# Reading a minibinder's interface with RidA

The target was the bacterial enamine deaminase RidA: MLKTLPFSEAVRAGDLLFVSGEIGSQPGKMGLAPGGITAEARQAIENVRGILQRHGATLSDVVACTVFLADMKEWPAFNNVYKEYFKPPFPARSATGATGLALGARVELQCTAYVPGTR

The starting design was a 91-residue minibinder: GKTFKSFDDMKRAARAVLRAAAEGREVEQWRDYSLYFKQGLMVEDPDDRDLLMVAYAVLSGLENGVPVDVDVSLLKSPAVRASAERIQAVQ

The site lay mostly on RidA's loops, from L2 to E9, from S20 to M30, and at A102 and L103, with a helix contributing R54. Every structure and binding change here came from computational prediction, not experiment. Each mutant was compared with the parent sequence, meaning the best design up to that point. Substitutions always refer to the binder, and RidA's residues are marked as the target's.

## Near the target's G28 and M30

P67K changed a loop proline that only grazed target G28. In its presence, predicted binding appeared unaffected, and the parent sequence was kept. The lysine also just grazed G28, suggesting that this position contributed little.

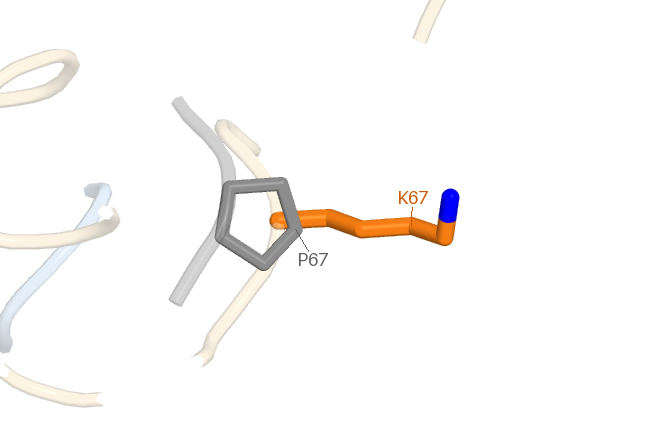
P67K, with the old side chain in gray and the new in orange; target residues, blue in these close-ups, are too distant to appear here. These views use one predicted model apiece and draw its polar contacts as dashes; some don't hold up in repeat predictions, and the text doesn't count them.

F4H and R49W replaced a loop residue and a helix 3 residue, neither in steady contact with RidA. The pair was predicted to stabilize the complex greatly, and both entered the parent sequence. H4 remained out of contact, but W49 packed against target M30. The pose shifted: binder K38 lost its hydrogen bond to target S25, while binder R31 reached target R54 and binder D32 reached target E9. An aromatic ring suits methionine's nonpolar side chain, a plausible source of the gain, although neither substitution was tested alone.

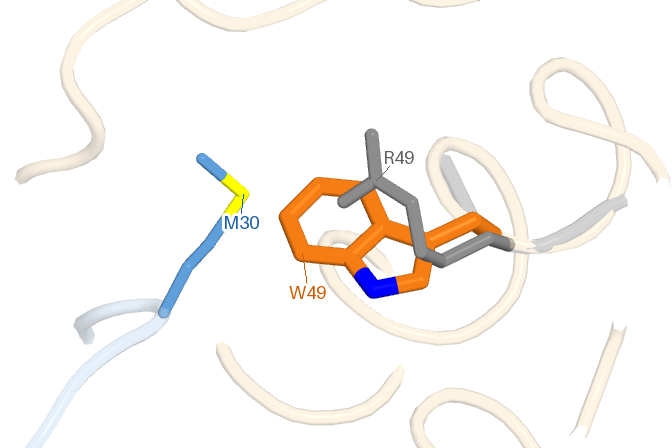
R49W beside target M30, with the old binder laid onto the new pose.

## Along the binder's helices 2 and 3

L41P altered a helix 2 leucine resting on target L103, and Y56R a helix 3 tyrosine that packed on and hydrogen-bonded to target S25. Once both were introduced, the design became a far weaker binder in the model. R56 kept only the hydrogen bond, P41 lost contact, and the pose moved, breaking the contacts of binder R31 and D32. Proline may have distorted the helix, or the tyrosine's packing may have been missed.

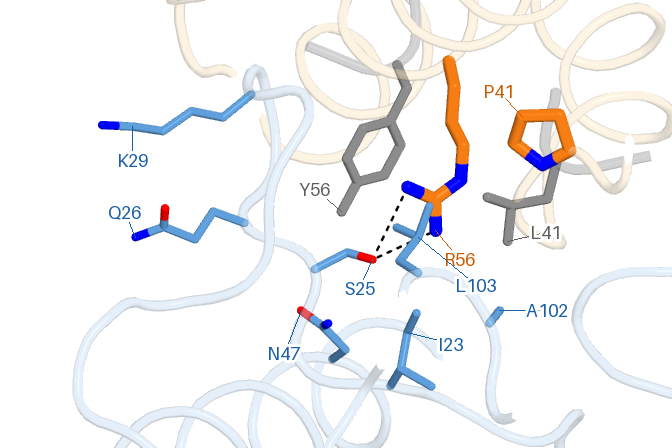
Y56R and L41P, with target residues including S25, A102 and L103.

D32E and E44Y changed loop residues that, respectively, lay against target E9 and brushed target M1. In their presence, predicted binding appeared greatly diminished. The mutant could not be placed reliably on RidA, so its contacts were unknown. A longer acid might have pressed closer to target E9's negative charge, but that remained a guess.

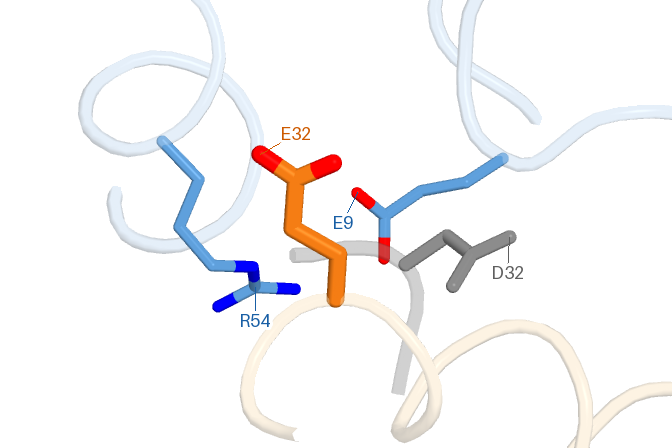
D32E near target E9 and R54, with the mutant laid onto the earlier design's pose.

N64A shortened a helix 3 asparagine that packed against target P27. The computed outcome was a strongly destabilized complex. Alanine still touched P27, yet the pose shifted and binder R31 and D32 lost their partners. The asparagine may have helped seat the helix, though the local contacts did not show how.

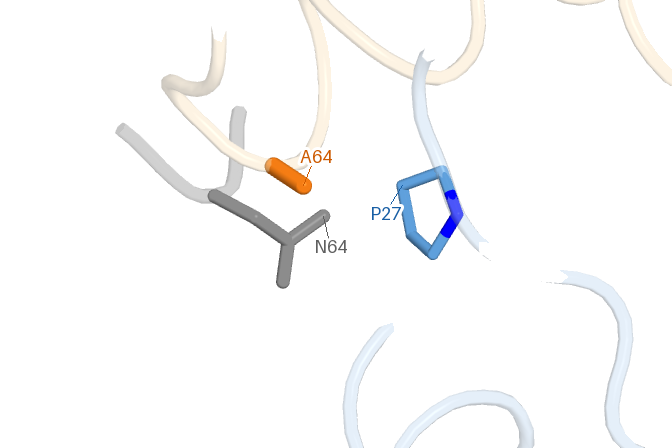
N64A beside target P27.

Y56L revisited the tyrosine at target S25, this time alone. The mutant became a much weaker binder by prediction. Leucine made no steady contact, and the shifted pose again disengaged binder R31 and D32 while bringing binder E63 near the like-charged target E9. The position probably needed tyrosine's combination of a packing ring and a hydrogen-bonding tip.

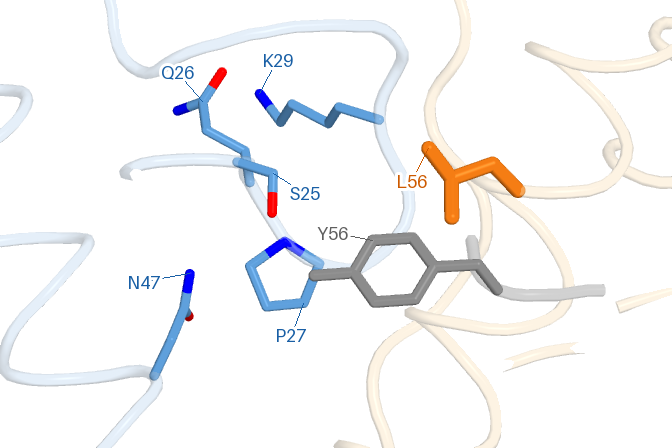
Y56L among target S25, Q26, P27, K29 and N47.

## The target's N-terminal loop and E22

F7D replaced the binder's helix 1 phenylalanine, which packed on target K3 and T4. With this substitution, modelled binding appeared diminished. Aspartate made no lasting contact, and binder Q39 left target L5. A short, charged side chain apparently could not replace the ring's broad surface.

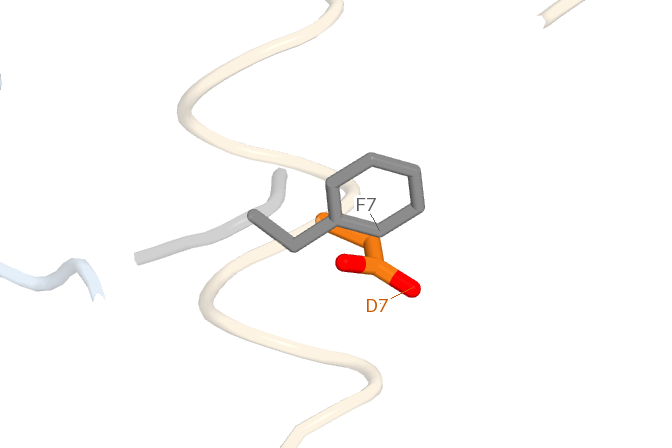
F7D, with the old binder laid onto the new pose and no target residue close enough to draw.

L35A trimmed a helix 2 leucine touching target L5, F7 and E9, while E44K reversed a charge at the edge of target M1. Their predicted outcome was a greatly destabilized complex. A35 reached only target F7, and K44 had no steady partner. Lost nonpolar packing was a likely cause, though the charge reversal could have contributed.

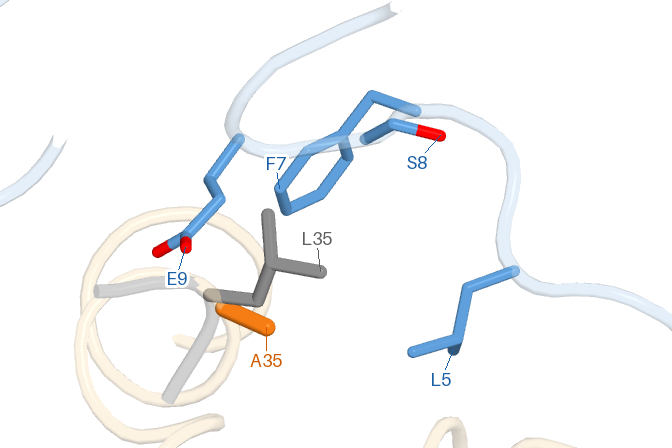
L35A with target L5, F7, S8 and E9.

K38E changed a helix 2 lysine that packed on target F7, hydrogen-bonded to target S20 and the G21 backbone, and formed a salt bridge with target E22. The accompanying L41V shortened the leucine on target L103. Once these were introduced, the design was expected to bind more weakly. V41 still touched L103, and E38 retained F7 and S20, but it lost G21 and put a negative charge beside E22. Exchanging attraction for repulsion offered the simplest explanation, without clearing the valine.

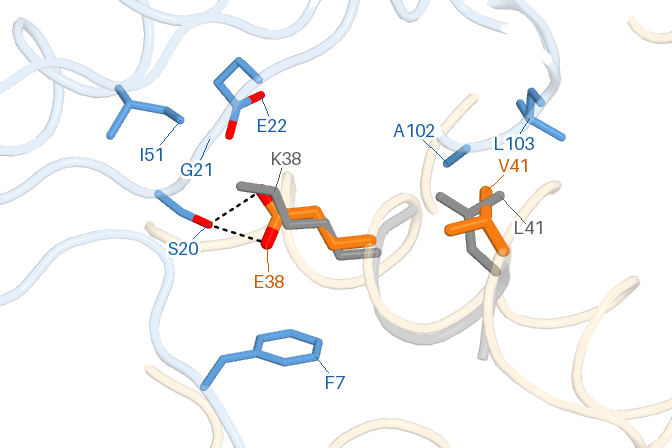
K38E and L41V, with target residues including S20, G21, E22 and L103.

## The target's R54 and P27 to M30

G61A and E63D both fell in helix 3, where G61 skimmed target G28 and E63 packed and formed a salt bridge with target R54. In their presence, computed binding appeared sharply diminished. A61 only skimmed target P27 and G28, D63 scarcely reached R54, and the pose shifted, costing binder R31 and D32 their contacts. Aspartate was probably too short for the salt bridge, although the added methyl at 61 might also have interfered.

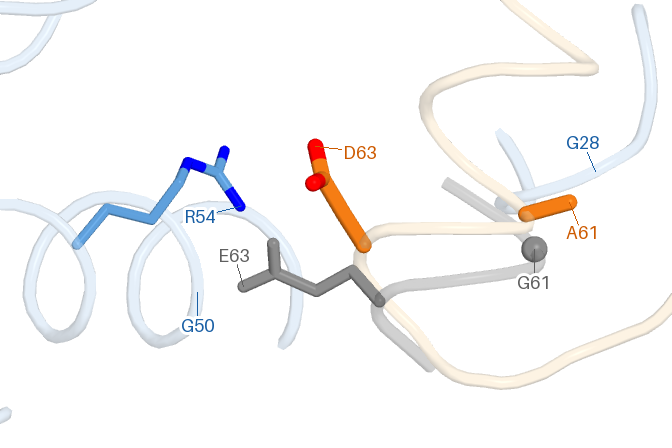
E63D and G61A with target G28, G50 and R54.

V66S and D71W altered a loop valine packed on target P27 and a loop aspartate at the fringe of target M30. They were predicted to destabilize the complex severely. No trustworthy pose emerged, so either lost nonpolar contact or added bulk could have been responsible.

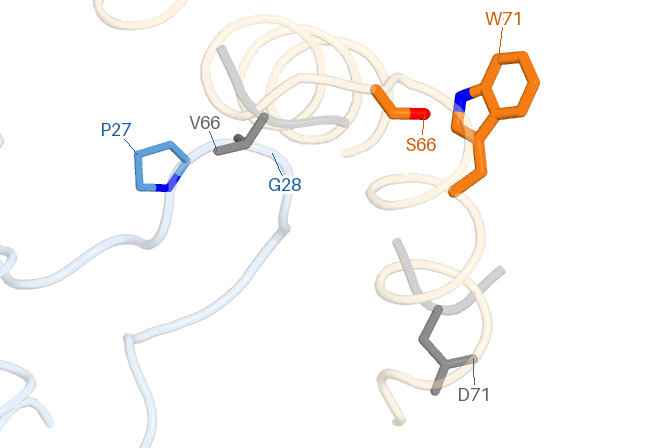
V66S and D71W near target P27 and G28, with the mutant laid onto the earlier design's pose.

L75V shortened a loop leucine lying against target M30. Once it was introduced, the design became a weaker binder in the prediction. Valine still touched M30, but binder V70 no longer packed on target K29, nor binder R31 on target R54. The smaller side chain may have loosened the surrounding fit.

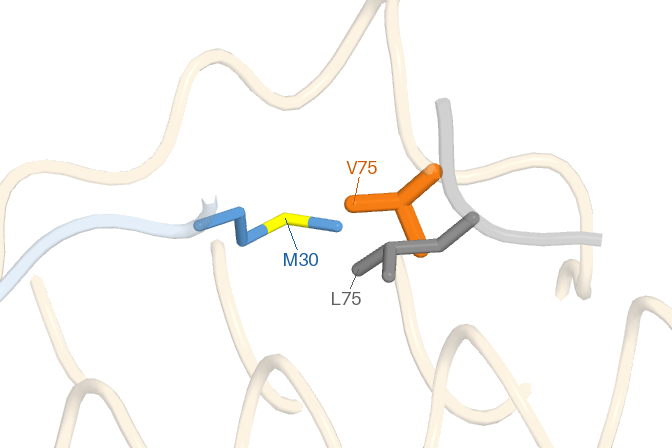
L75V beside target M30.

## Around the binder's F7, L35 and F37

F7Q returned to the binder phenylalanine on target K3 and T4. In its presence, predicted binding appeared diminished. Like aspartate, glutamine lost these contacts, and binder Q39 again left target L5. Since glutamine is neutral, the missing ring explained both results better than charge did.

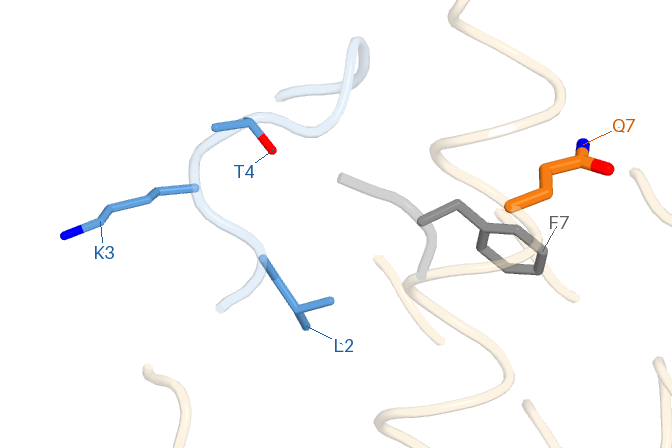
F7Q near target L2, K3 and T4.

L35F and F37L swapped side chains within helix 2, where L35 touched target L5, F7 and E9, and F37 touched target I23, S25 and L103. The modelled outcome was a far less stable complex. F35 lost E9, L37 kept only I23, and the pose shifted, separating binder R31 from target R54 and binder S34 from target E9. Both positions stayed hydrophobic, so shape presumably mattered at one or both.

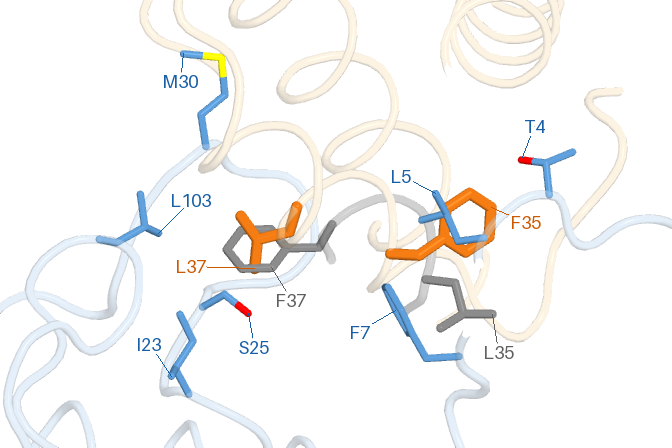
L35F and F37L, with target residues including L5, F7, I23, S25 and L103.

## The binder's loops and helix 2

D32G removed the side chain against target E9. D69P replaced a loop aspartate that had a salt bridge to target K29 and a backbone hydrogen bond with target G28. With both introduced, the design was predicted to be a far weaker binder. Its placement was too uncertain to assign contacts. Proline lacks both a charge and a backbone NH, so it could have broken either interaction, while glycine might have loosened its own loop.

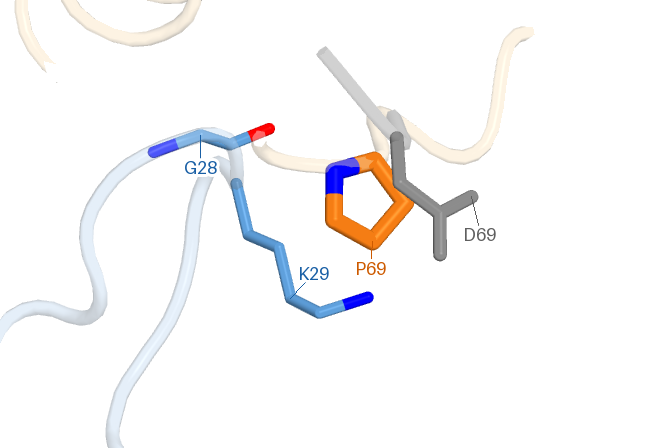
D69P by target G28 and K29, with the mutant laid onto the earlier design's pose.

G40A added a methyl group at a helix 2 position with no steady target contact. In its presence, predicted binding appeared enhanced, and it joined the parent sequence. A40 made no steady contact either, and binder K38 lost its hydrogen bond to target S20, so contacts did not explain the gain. Alanine favors helices more than glycine does and may have steadied this one.

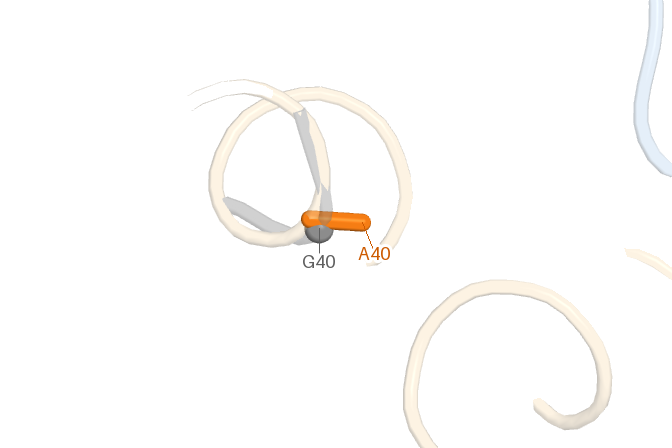
G40A, with no target residue close enough to draw.

V66I and L75F enlarged the loop residues packed on target P27 and M30, respectively. The computed outcome was a greatly destabilized complex. Both kept their partners, leaving no clear explanation, though extra bulk may have strained the loop.

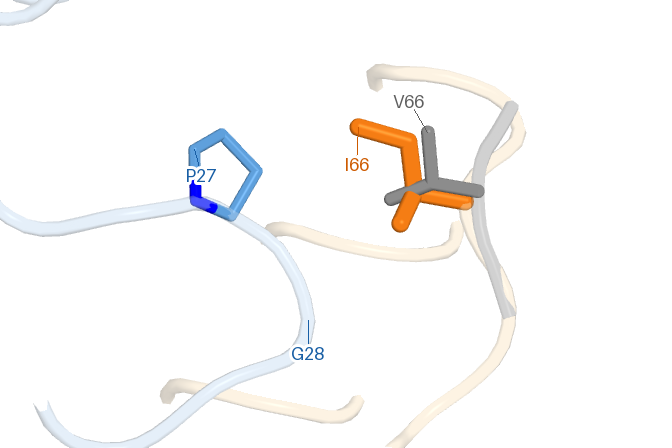
V66I beside target P27 and G28.

## The whole interface

The best design carried F4H, R49W and G40A. It was predicted to bind far better than the start, with a confidently modelled interface.

Its sequence was: GKTHKSFDDMKRAARAVLRAAAEGREVEQWRDYSLYFKQALMVEDPDDWDLLMVAYAVLSGLENGVPVDVDVSLLKSPAVRASAERIQAVQ

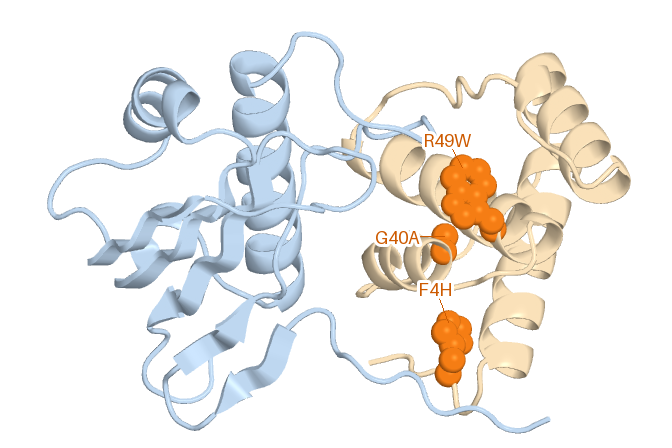
The final complex, with the target pale blue, the binder pale orange and side chains differing from the start as orange spheres.

The predictions favored well-fitted nonpolar side chains on the binder: W49, M53, V70 and L75 around target M30, V66 on target P27, L35 along the target's N-terminal loop, and F37 and L41 on target L103. They also favored binder K38, E63 and D69 opposite the complementary charges of target E22, R54 and K29. Much of this support came from paired substitutions or modelled contacts alone.

Single substitutions gave firmer support for binder Y56 at target S25, N64 at target P27, leucine at 75, phenylalanine at 7 and alanine at 40. The predictions argued against like charges at target E22, prolines at contact positions, and resizing side chains that already fitted. Several of the largest predicted losses also shifted the pose and pulled binder R31 off target R54, so that contact seemed worth preserving.